Engineer: The target is a DUF3365 domain-containing protein from Phaeodactylibacter sp.

Target sequence: MKWKTIALTGLFALLSFFACTNNTASNEPAARQEAPLELTAEEREAFLEKGSYITATTFSALSGKLRSALQEEGVPGAVAYCNLVAYPLVDSLSQVHQATIRRTSLKIRNPKDKPTATELAVLETYHANAEKGASLLPGVVAIDQSTVAYYAPILTQELCLQCHGKIGETLKAEDYTLVKELYPEDEAIGYQSGDLRGMWSVTFRR

Starting minibinder sequence: SIVEDLVDAIRELSEYMPEDDVVLVAYYMMKDVLDNKKISPEEKEEFKELVKGILSPENRERFEELLADD

The predicted pose of the binder on its target:
């Protein structure tokens, strides 16, 4: 009597709870708040646009004063600007955009710019593509379920060569002495216009 | 000076960003300036006044409100 009553109630409750479990499973989609690892096409396009906006505005803010410092004070002025101003500005923009904004490269001047393992892999891909004469394009990738990265190449412009060119050509030896005093492990020289200088690396929470 | 260079960077942003975002950049840079031990108290006050000078009256008021909430 008791055993059969439990079994009948259990089967009815399971069928009713299966229907309620379907309603409870509908409630459980709200508990599944984790983003999938891969990006949808809409997410990819949105992060490409956001990364492009962030990097363009950050570059514009950095380059305006850098250009005038270089023209008026030469390499010593440009290096002082980068050392004292560029990082506070980029950090402030990172907070406004709720992102981590970095510039990094295979040949670094400031040790702070050393690539992470993920960034290094992307830089090596850009380098290989540049050697083949392929176009270098921005990209977006999900790092994990909560993190998206935007990468964009940075090419050497003619203006950059006073600080990053060949010593004794576009970069004066006496100017490089100052660079080495500030950055004893500097590797960021020997460039020509159009060379891959590095990349933007912008990290978002999704 | 470092203060003038920081303010010039904010001025450049106003050509490319919405006013609300520029005010936030100015606010966060002011917080970084306040924490920077290499910047004198006089330079910190100069930075604040120069930032206010490049903001519109509305954005100047918003900048002051953000600082007061700290």
């Amino acid at each position: 009597m008791k055993w059969k009553t439990i079994a009948l109630t259990g089967l009815f409750a399971l069928l009713s709870f299966f229907a309620c479990t379907n309603n409870t499973a509908s409630n459980e989609p709200a508990a599944r708040q984790e983003a999938p690892l891969e990006l949808t096409a809409e997410e990819r396009e949105a992060f490409l646009e956001k990364g492009s906006y962030i990097t363009a505005t950050t570059f514009s803010a950095l380059s305006g004063k850098l250009r005038s410092a270089l023209q008026e004070e030469g390499v010593p002025g440009a290096v002082a600007y980068c050392n004292l101003v560029a990082y506070p500005l980029v950090d402030s923009l990172s907070q406004v955009h709720q992102a981590t904004i970095r510039r990094t490269s295979l040949k670094i001047r400031n040790p702070k710019d050393k690539p992470t393992a993920t960034e290094l892999a992307v830089l090596e891909t850009y380098h290989a593509n540049a050697e083949k004469g392929a176009s270098l394009l921005p990209g977006v990738v999900a790092i994990d379920q909560s993190t998206v990265a935007y990468y964009a190449p940075i090419l050497t412009q003619e203006l950059c060569l006073q600080c990053h060119g060949k010593i004794g050509e576009t970069l004066k030896a006496e100017d490089y002495t100052l660079v080495k005093e500030l950055y004893p492990e500097d590797e960021a020289i020997g460039y020509q216009s159009g060379d891959l200088r590095g990349m933007w690396s912008v990290t978002f929470r999704r | 000076s470092i203060v003038e260079d920081l303010v010039d960077a904010i001025r450049e942003l106003s050509e490319y960003m919405p006013e609300d975002d520029v005010v936030l950049v100015a606010y966060y840079m002011m917080k970084d300036v306040l924490d920077n031990k290499k910047i004198s108290p006089e330079e910190k006050e100069e930075f604040k006044e120069l930032v206010k000078g490049i903001l519109s009256p509305e954005n100047r008021e918003r900048f002051e409100e953000l600082l007061a909430d700290d």

Analyst: All the structures and binding effects discussed here are computed predictions, not measurements.

Engineer: For the first trial, describe the change in predicted affinity resulting from p.Asp32His in the binder.

Analyst: Predicted affinity rises. Asp32, in the binder's second helix, only grazes the target's Pro88, Asp91 and Ser92. Histidine settles against Pro88 and Asp91, and binder Met29 gains packing on Ser92. A ring probably suits this surface better than a negative charge beside Asp91. This becomes the running best.

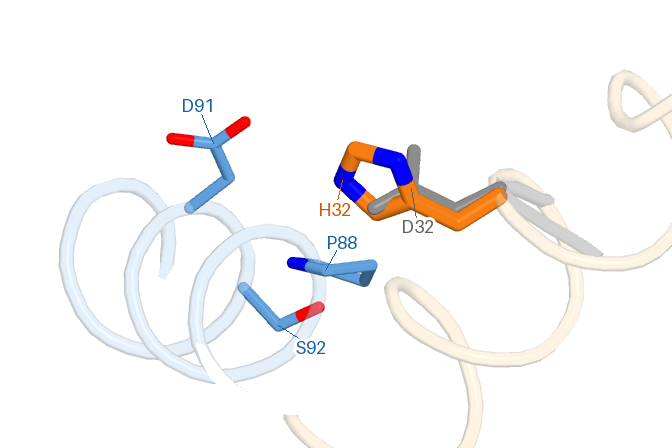
Position 32 in p.Asp32His near target Pro88, Asp91 and Ser92, with the old side chain gray and overlaid on the new pose, the new one orange and target residues blue. Only one of the repeated predictions is pictured each time, with dashes for its possible hydrogen bonds; only those that persist from model to model count as bonds in the text.

Engineer: Is p.Leu13Asn a neutral change as far as binding goes?

Analyst: No, it's predicted to be highly detrimental. Leu13, in the binder's first helix, rests on the target's Ala61 and Leu93. With asparagine, no reliable bound arrangement emerges, perhaps because a short polar side chain cannot cover that nonpolar patch. Leucine stays.

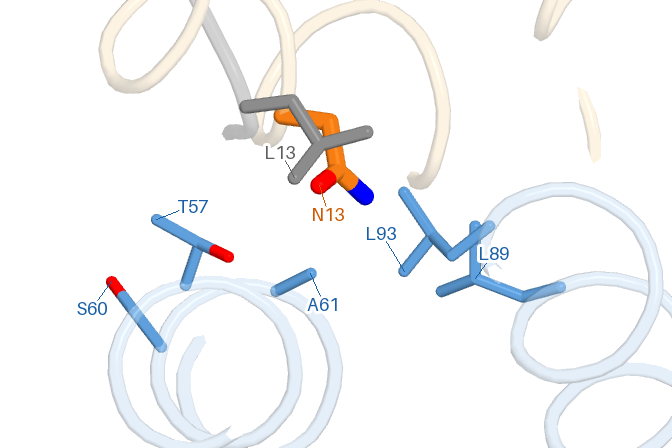
The p.Leu13Asn site with target Thr57, Ser60, Ala61, Leu89 and Leu93.

Engineer: Would p.Leu6Phe/p.Leu24Ser likely compromise the binder's hold on the target?

Analyst: Unlikely; the predicted hold stays about the same. In the first helix, Leu6 contacts target Val85, and phenylalanine also reaches Leu84 and Pro88. In the second, leucine and serine at 24 both just brush target Val96. The broader contact brings no net gain, though the mutations could offset each other. Neither is kept.

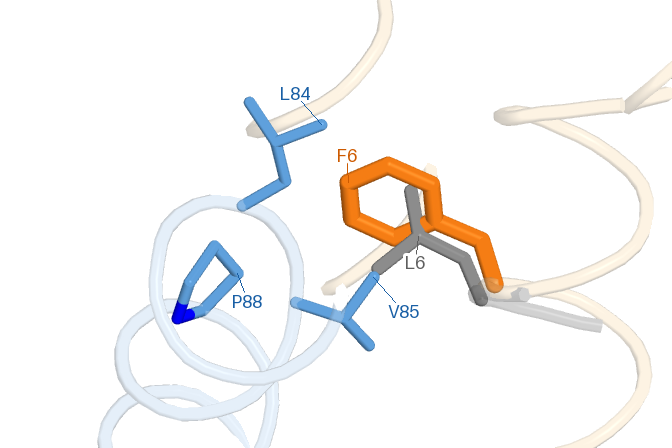
The p.Leu6Phe site with target Leu84, Val85 and Pro88.

Engineer: Classify the effect of p.Val25Lys on interface affinity: enhancing, neutral or detrimental?

Analyst: Severely detrimental, by prediction. Val25, in the binder's second helix, sits against target Val96, whereas the lysine variant has no convincing docked position. Pushing a charge into a hydrophobic contact is a plausible cause. The mutation is dropped.

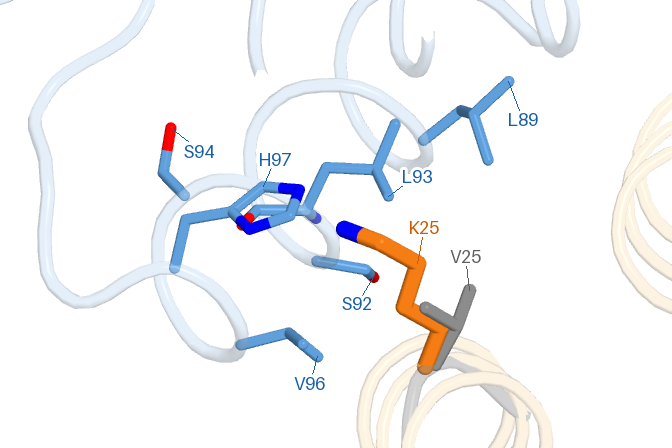
The p.Val25Lys variant laid onto the earlier pose, near target Leu89, Ser92, Leu93 and Val96.

Engineer: State whether p.Asp8Asn is favourable or unfavourable for binding.

Analyst: Unfavourable in the predictions. Asp8, in the binder's first helix, lies against target Lys65 and forms a salt bridge with it. Asparagine is similar in size but uncharged, and hardly meets the lysine, which suggests that the charge matters. Aspartate stays.

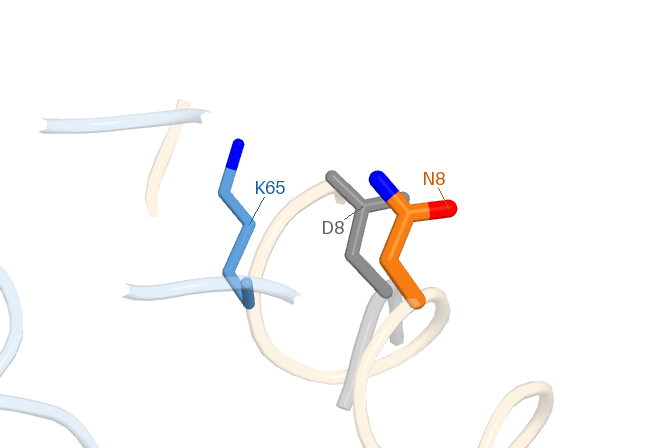
The p.Asp8Asn site with target Lys65.

Engineer: How does p.Val25Leu change affinity for the target?

Analyst: It is predicted to raise it. Where valine contacts target Val96, leucine extends to Ser92 and Leu93 as well. Binder Leu13 also picks up target Thr57, while binder Asp5, Met17 and Met29 lose their packing on Tyr81, Thr57 and Pro88, respectively. Longer reach without a charge seems to fill this site better. Leu25 joins His32 in the running best.

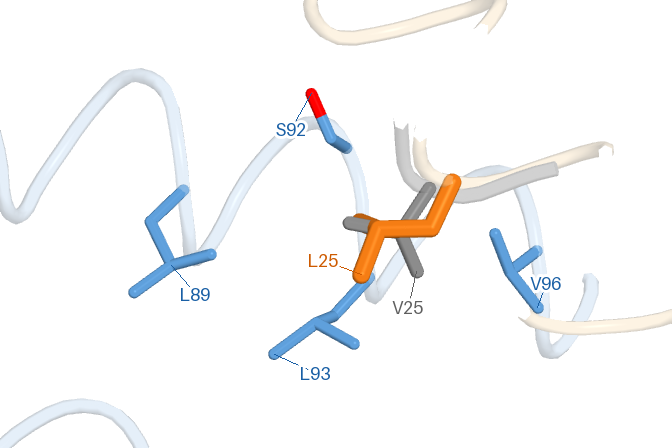
The p.Val25Leu site with target Leu89, Ser92, Leu93 and Val96.

Engineer: What happens to predicted affinity with p.Leu24Phe?

Analyst: It falls. Like leucine, phenylalanine at this binder position only skims target Val96, so the contacts don't explain the decline. Leucine remains.

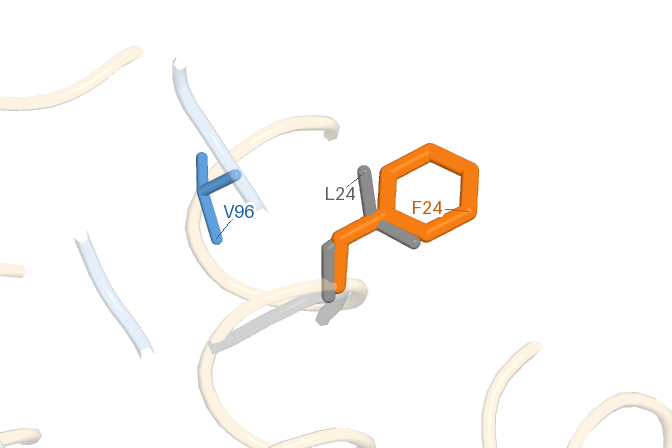
The p.Leu24Phe site with target Val96.

Engineer: Is p.Glu12Gln neutral for binding?

Analyst: Yes, it's predicted to be about neutral. In the running best, Glu12 in the first helix hydrogen-bonds to target Ser60. Glutamine keeps that bond and adds another to the serine's backbone. The negative charge looks dispensable here, but the added bond brings no clear benefit, so glutamate stays.

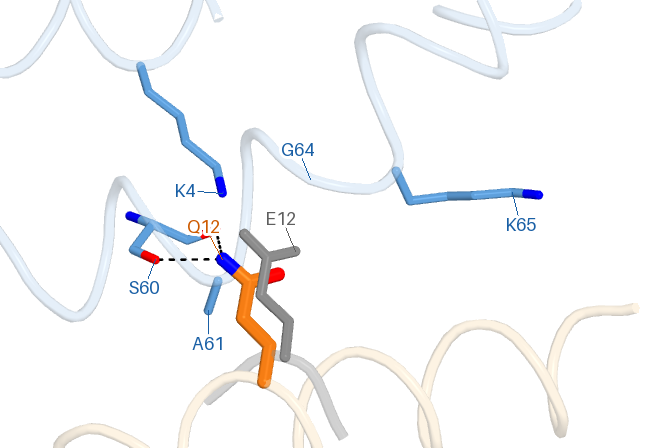
The p.Glu12Gln site with target Ser60, Ala61, Gly64 and Lys65.

Engineer: Would p.Leu24Ile likely loosen the binder's hold?

Analyst: Unlikely; the modelled hold is much the same. Isoleucine makes fuller contact with target Val96 than leucine does, but binder Tyr28 loses its own packing there. One contact may simply replace the other. The running best is unchanged.

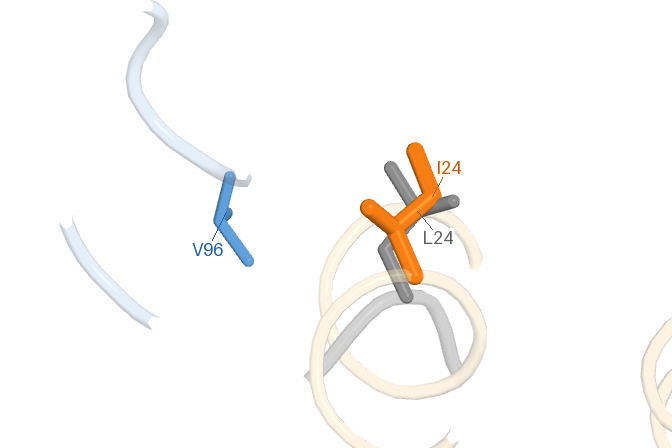
The p.Leu24Ile site with target Val96.

Engineer: Would you class p.Glu12Lys as enhancing, neutral or detrimental?

Analyst: Detrimental to predicted affinity. The binder's hydrogen bond to target Ser60 disappears, and lysine makes only glancing contact with Ser60 and Ala61. Since neutral glutamine is tolerated, the likelier causes are the lost bond or a positive charge near target Lys65. It isn't kept.

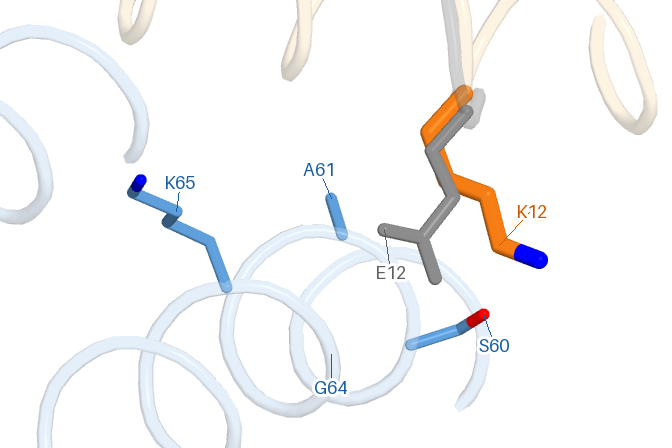
The p.Glu12Lys site with target Ser60, Ala61, Gly64 and Lys65.

Engineer: Is p.Leu6Val/p.Glu12Thr favourable or unfavourable?

Analyst: Unfavourable for predicted binding. Both side chains shorten: Val6 scarcely reaches target Val85, and Thr12 loses the bond to target Ser60, merely brushing it and Ala61. Binder Ile2 also leaves target Leu84, and binder His32 trades a hydrogen bond with Asp91 for one with Ser92. Binder Tyr16 gains a backbone hydrogen bond with target Tyr53 and packing on Thr57, apparently too little to compensate. Neither mutation can be blamed alone, and both are discarded.

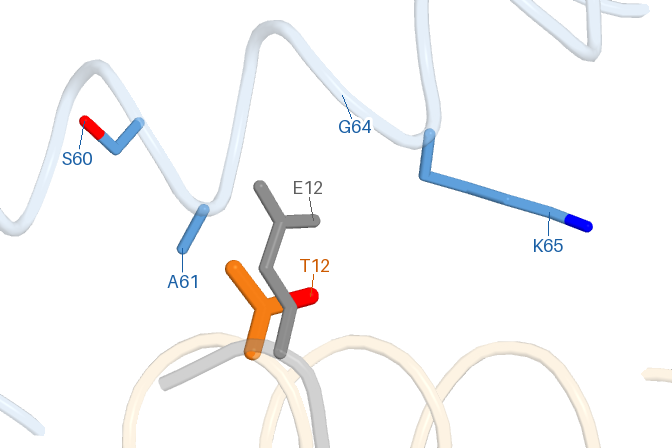
The p.Glu12Thr site with target Ser60, Ala61, Gly64 and Lys65.

Engineer: How does p.His32Phe change affinity?

Analyst: It leaves predicted affinity about unchanged. Histidine lies against target Pro88 and Asp91 and hydrogen-bonds to the latter; phenylalanine retains only the Pro88 contact. That suggests a ring on the proline, or simply the absence of aspartate's charge, matters more than the bond. Histidine stays.

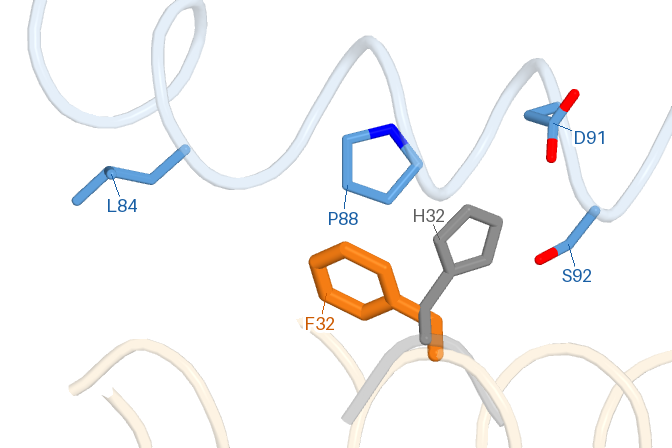
The p.His32Phe site with target Leu84, Pro88, Asp91 and Ser92.

Engineer: Describe the change in predicted affinity from p.Lys37Pro.

Analyst: Predicted affinity rises. Position 37 lies in a binder loop, and neither residue touches the target consistently, so contacts offer no explanation. Proline restricts the backbone and might steady the loop, but that is conjecture. Pro37 enters the running best.

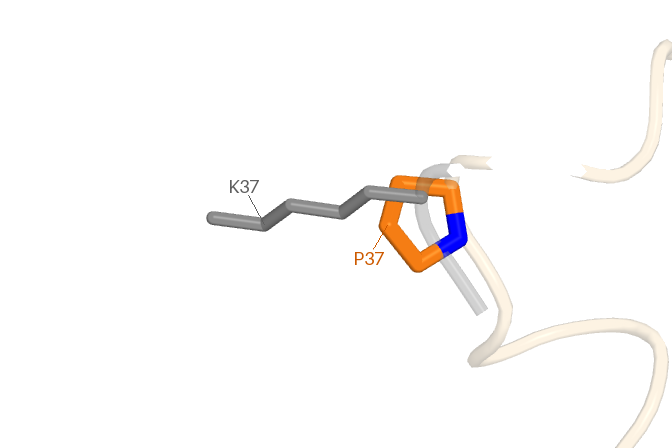
The p.Lys37Pro site, with no target residue close enough to be drawn.

Engineer: Is p.Ala9Ile/p.Leu13Met a neutral change?

Analyst: No, it's predicted to be beneficial. In the first helix, Ala9 contacts target Leu89, and isoleucine adds Ala61 and Lys65. Methionine at 13 keeps leucine's contacts with target Thr57 and Ala61 but exchanges Leu93 for Ser60. Binder Tyr16, Met29 and His32 gain packing on target Ser60, Pro88 and Tyr87, respectively.

There are losses too: binder Asp5's salt bridge to Lys65, Glu12's bond to Ser60 and Leu25's contact with Val96. Fuller nonpolar packing plausibly outweighs them, though the credit can't be divided between the mutations. Both are carried forward.

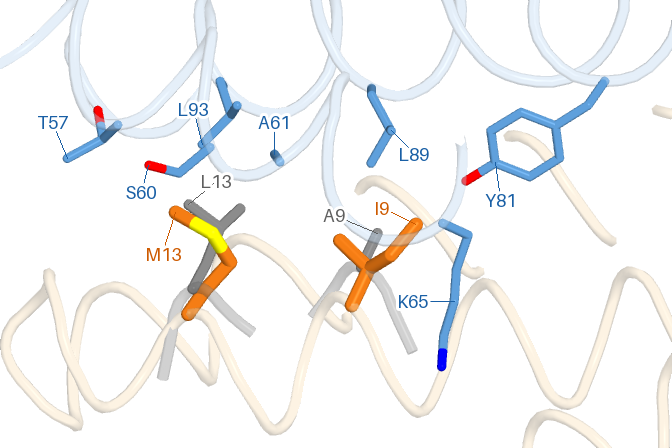
The p.Ala9Ile/p.Leu13Met sites with target Thr57, Ser60, Ala61, Lys65, Leu89 and Leu93.

Engineer: Would p.Leu24Val likely compromise the hold on the target?

Analyst: Yes, the predicted hold weakens. Valine sits more firmly on target Val96 than leucine does, and binder Met13 and Leu25 regain Leu93 and Val96, respectively. However, binder Tyr16 loses its backbone hydrogen bond with target Tyr53 and its packing on Ser60, and binder Met17 leaves Leu93. Those losses may outweigh the local gain. Leucine is retained.

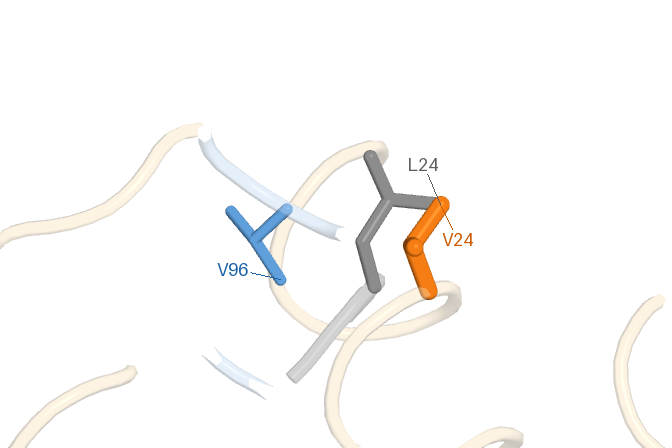
The p.Leu24Val site with target Val96.

Engineer: Classify p.Asp21Leu/p.Leu24Trp: enhancing, neutral or detrimental?

Analyst: Strongly detrimental, as modelled. In the second helix, leucine at 21 contacts target Val96 just as aspartate does, and tryptophan at 24, like leucine, hardly reaches it. Binder Ile9, Tyr16 and Met29 lose packing on target Ala61, Ser60 and Pro88, respectively. Meanwhile, binder Asp5 recovers its salt bridge to Lys65, Met13 gains Leu93 and Tyr16 gains Thr57. This reshuffling doesn't readily explain so large a drop, and neither mutation is tested alone. Both are rejected.

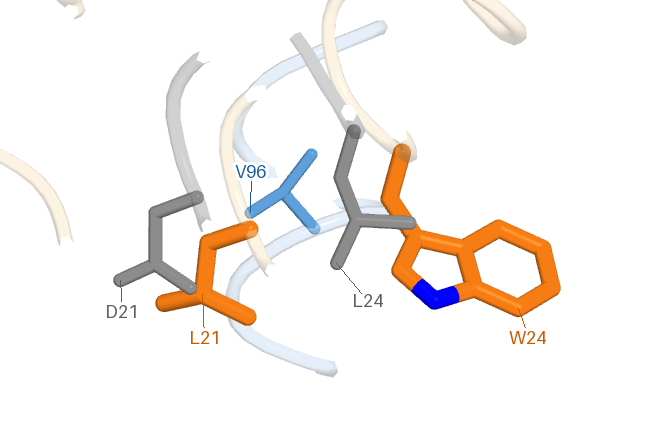
The p.Asp21Leu/p.Leu24Trp sites with target Val96.

Engineer: Which design is best overall?

Analyst: The one carrying p.Ala9Ile/p.Leu13Met/p.Val25Leu/p.Asp32His/p.Lys37Pro. Its predicted binding is far better than the starting design's, and its interface is modelled with confidence.

Final sequence: SIVEDLVDIIREMSEYMPEDDVVLLAYYMMKHVLDNPKISPEEKEEFKELVKGILSPENRERFEELLADD

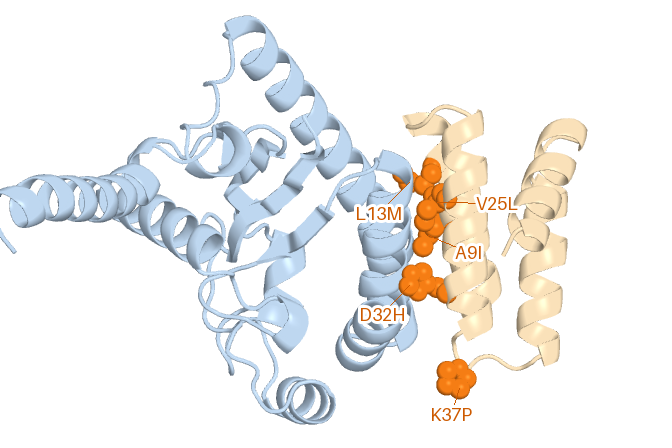
The whole final complex, with the target pale blue, the binder pale orange and side chains that differ from the start as orange spheres.

Engineer: So what does this target want from a binder?

Analyst: The predictions favour two helices covering a largely nonpolar, helical surface. On the binder's first helix, Ile2 and Leu6 cover the target's Tyr81, Leu84 and Val85 patch. Sizeable hydrophobic residues at 9 and 13, favoured as the pair Ile9 and Met13, span target Thr57, Ser60, Ala61, Lys65 and Leu89. Position 8 prefers a negative charge facing target Lys65, while 12 accepts glutamate or glutamine. Binder Tyr16 meets target Tyr53 and Ser60, and Met17 meets Leu93.

On the second helix, the predictions favour leucine at 25 against target Ser92 and Leu93, and a ring at 32 against Pro88. Binder Asp21, Tyr28 and Met29 complete the contact along the target stretch from Pro88 to Val96. Away from the interface, proline is preferred to lysine at 37.

The predictions argue against asparagine at 8 or 13, lysine at 12 or 25, and shortening 6 and 12 together. Position 24 is best left as leucine or isoleucine: valine and phenylalanine fare worse, and tryptophan alongside Leu21 far worse, so extra bulk or closer contact there is no sure route to tighter predicted binding.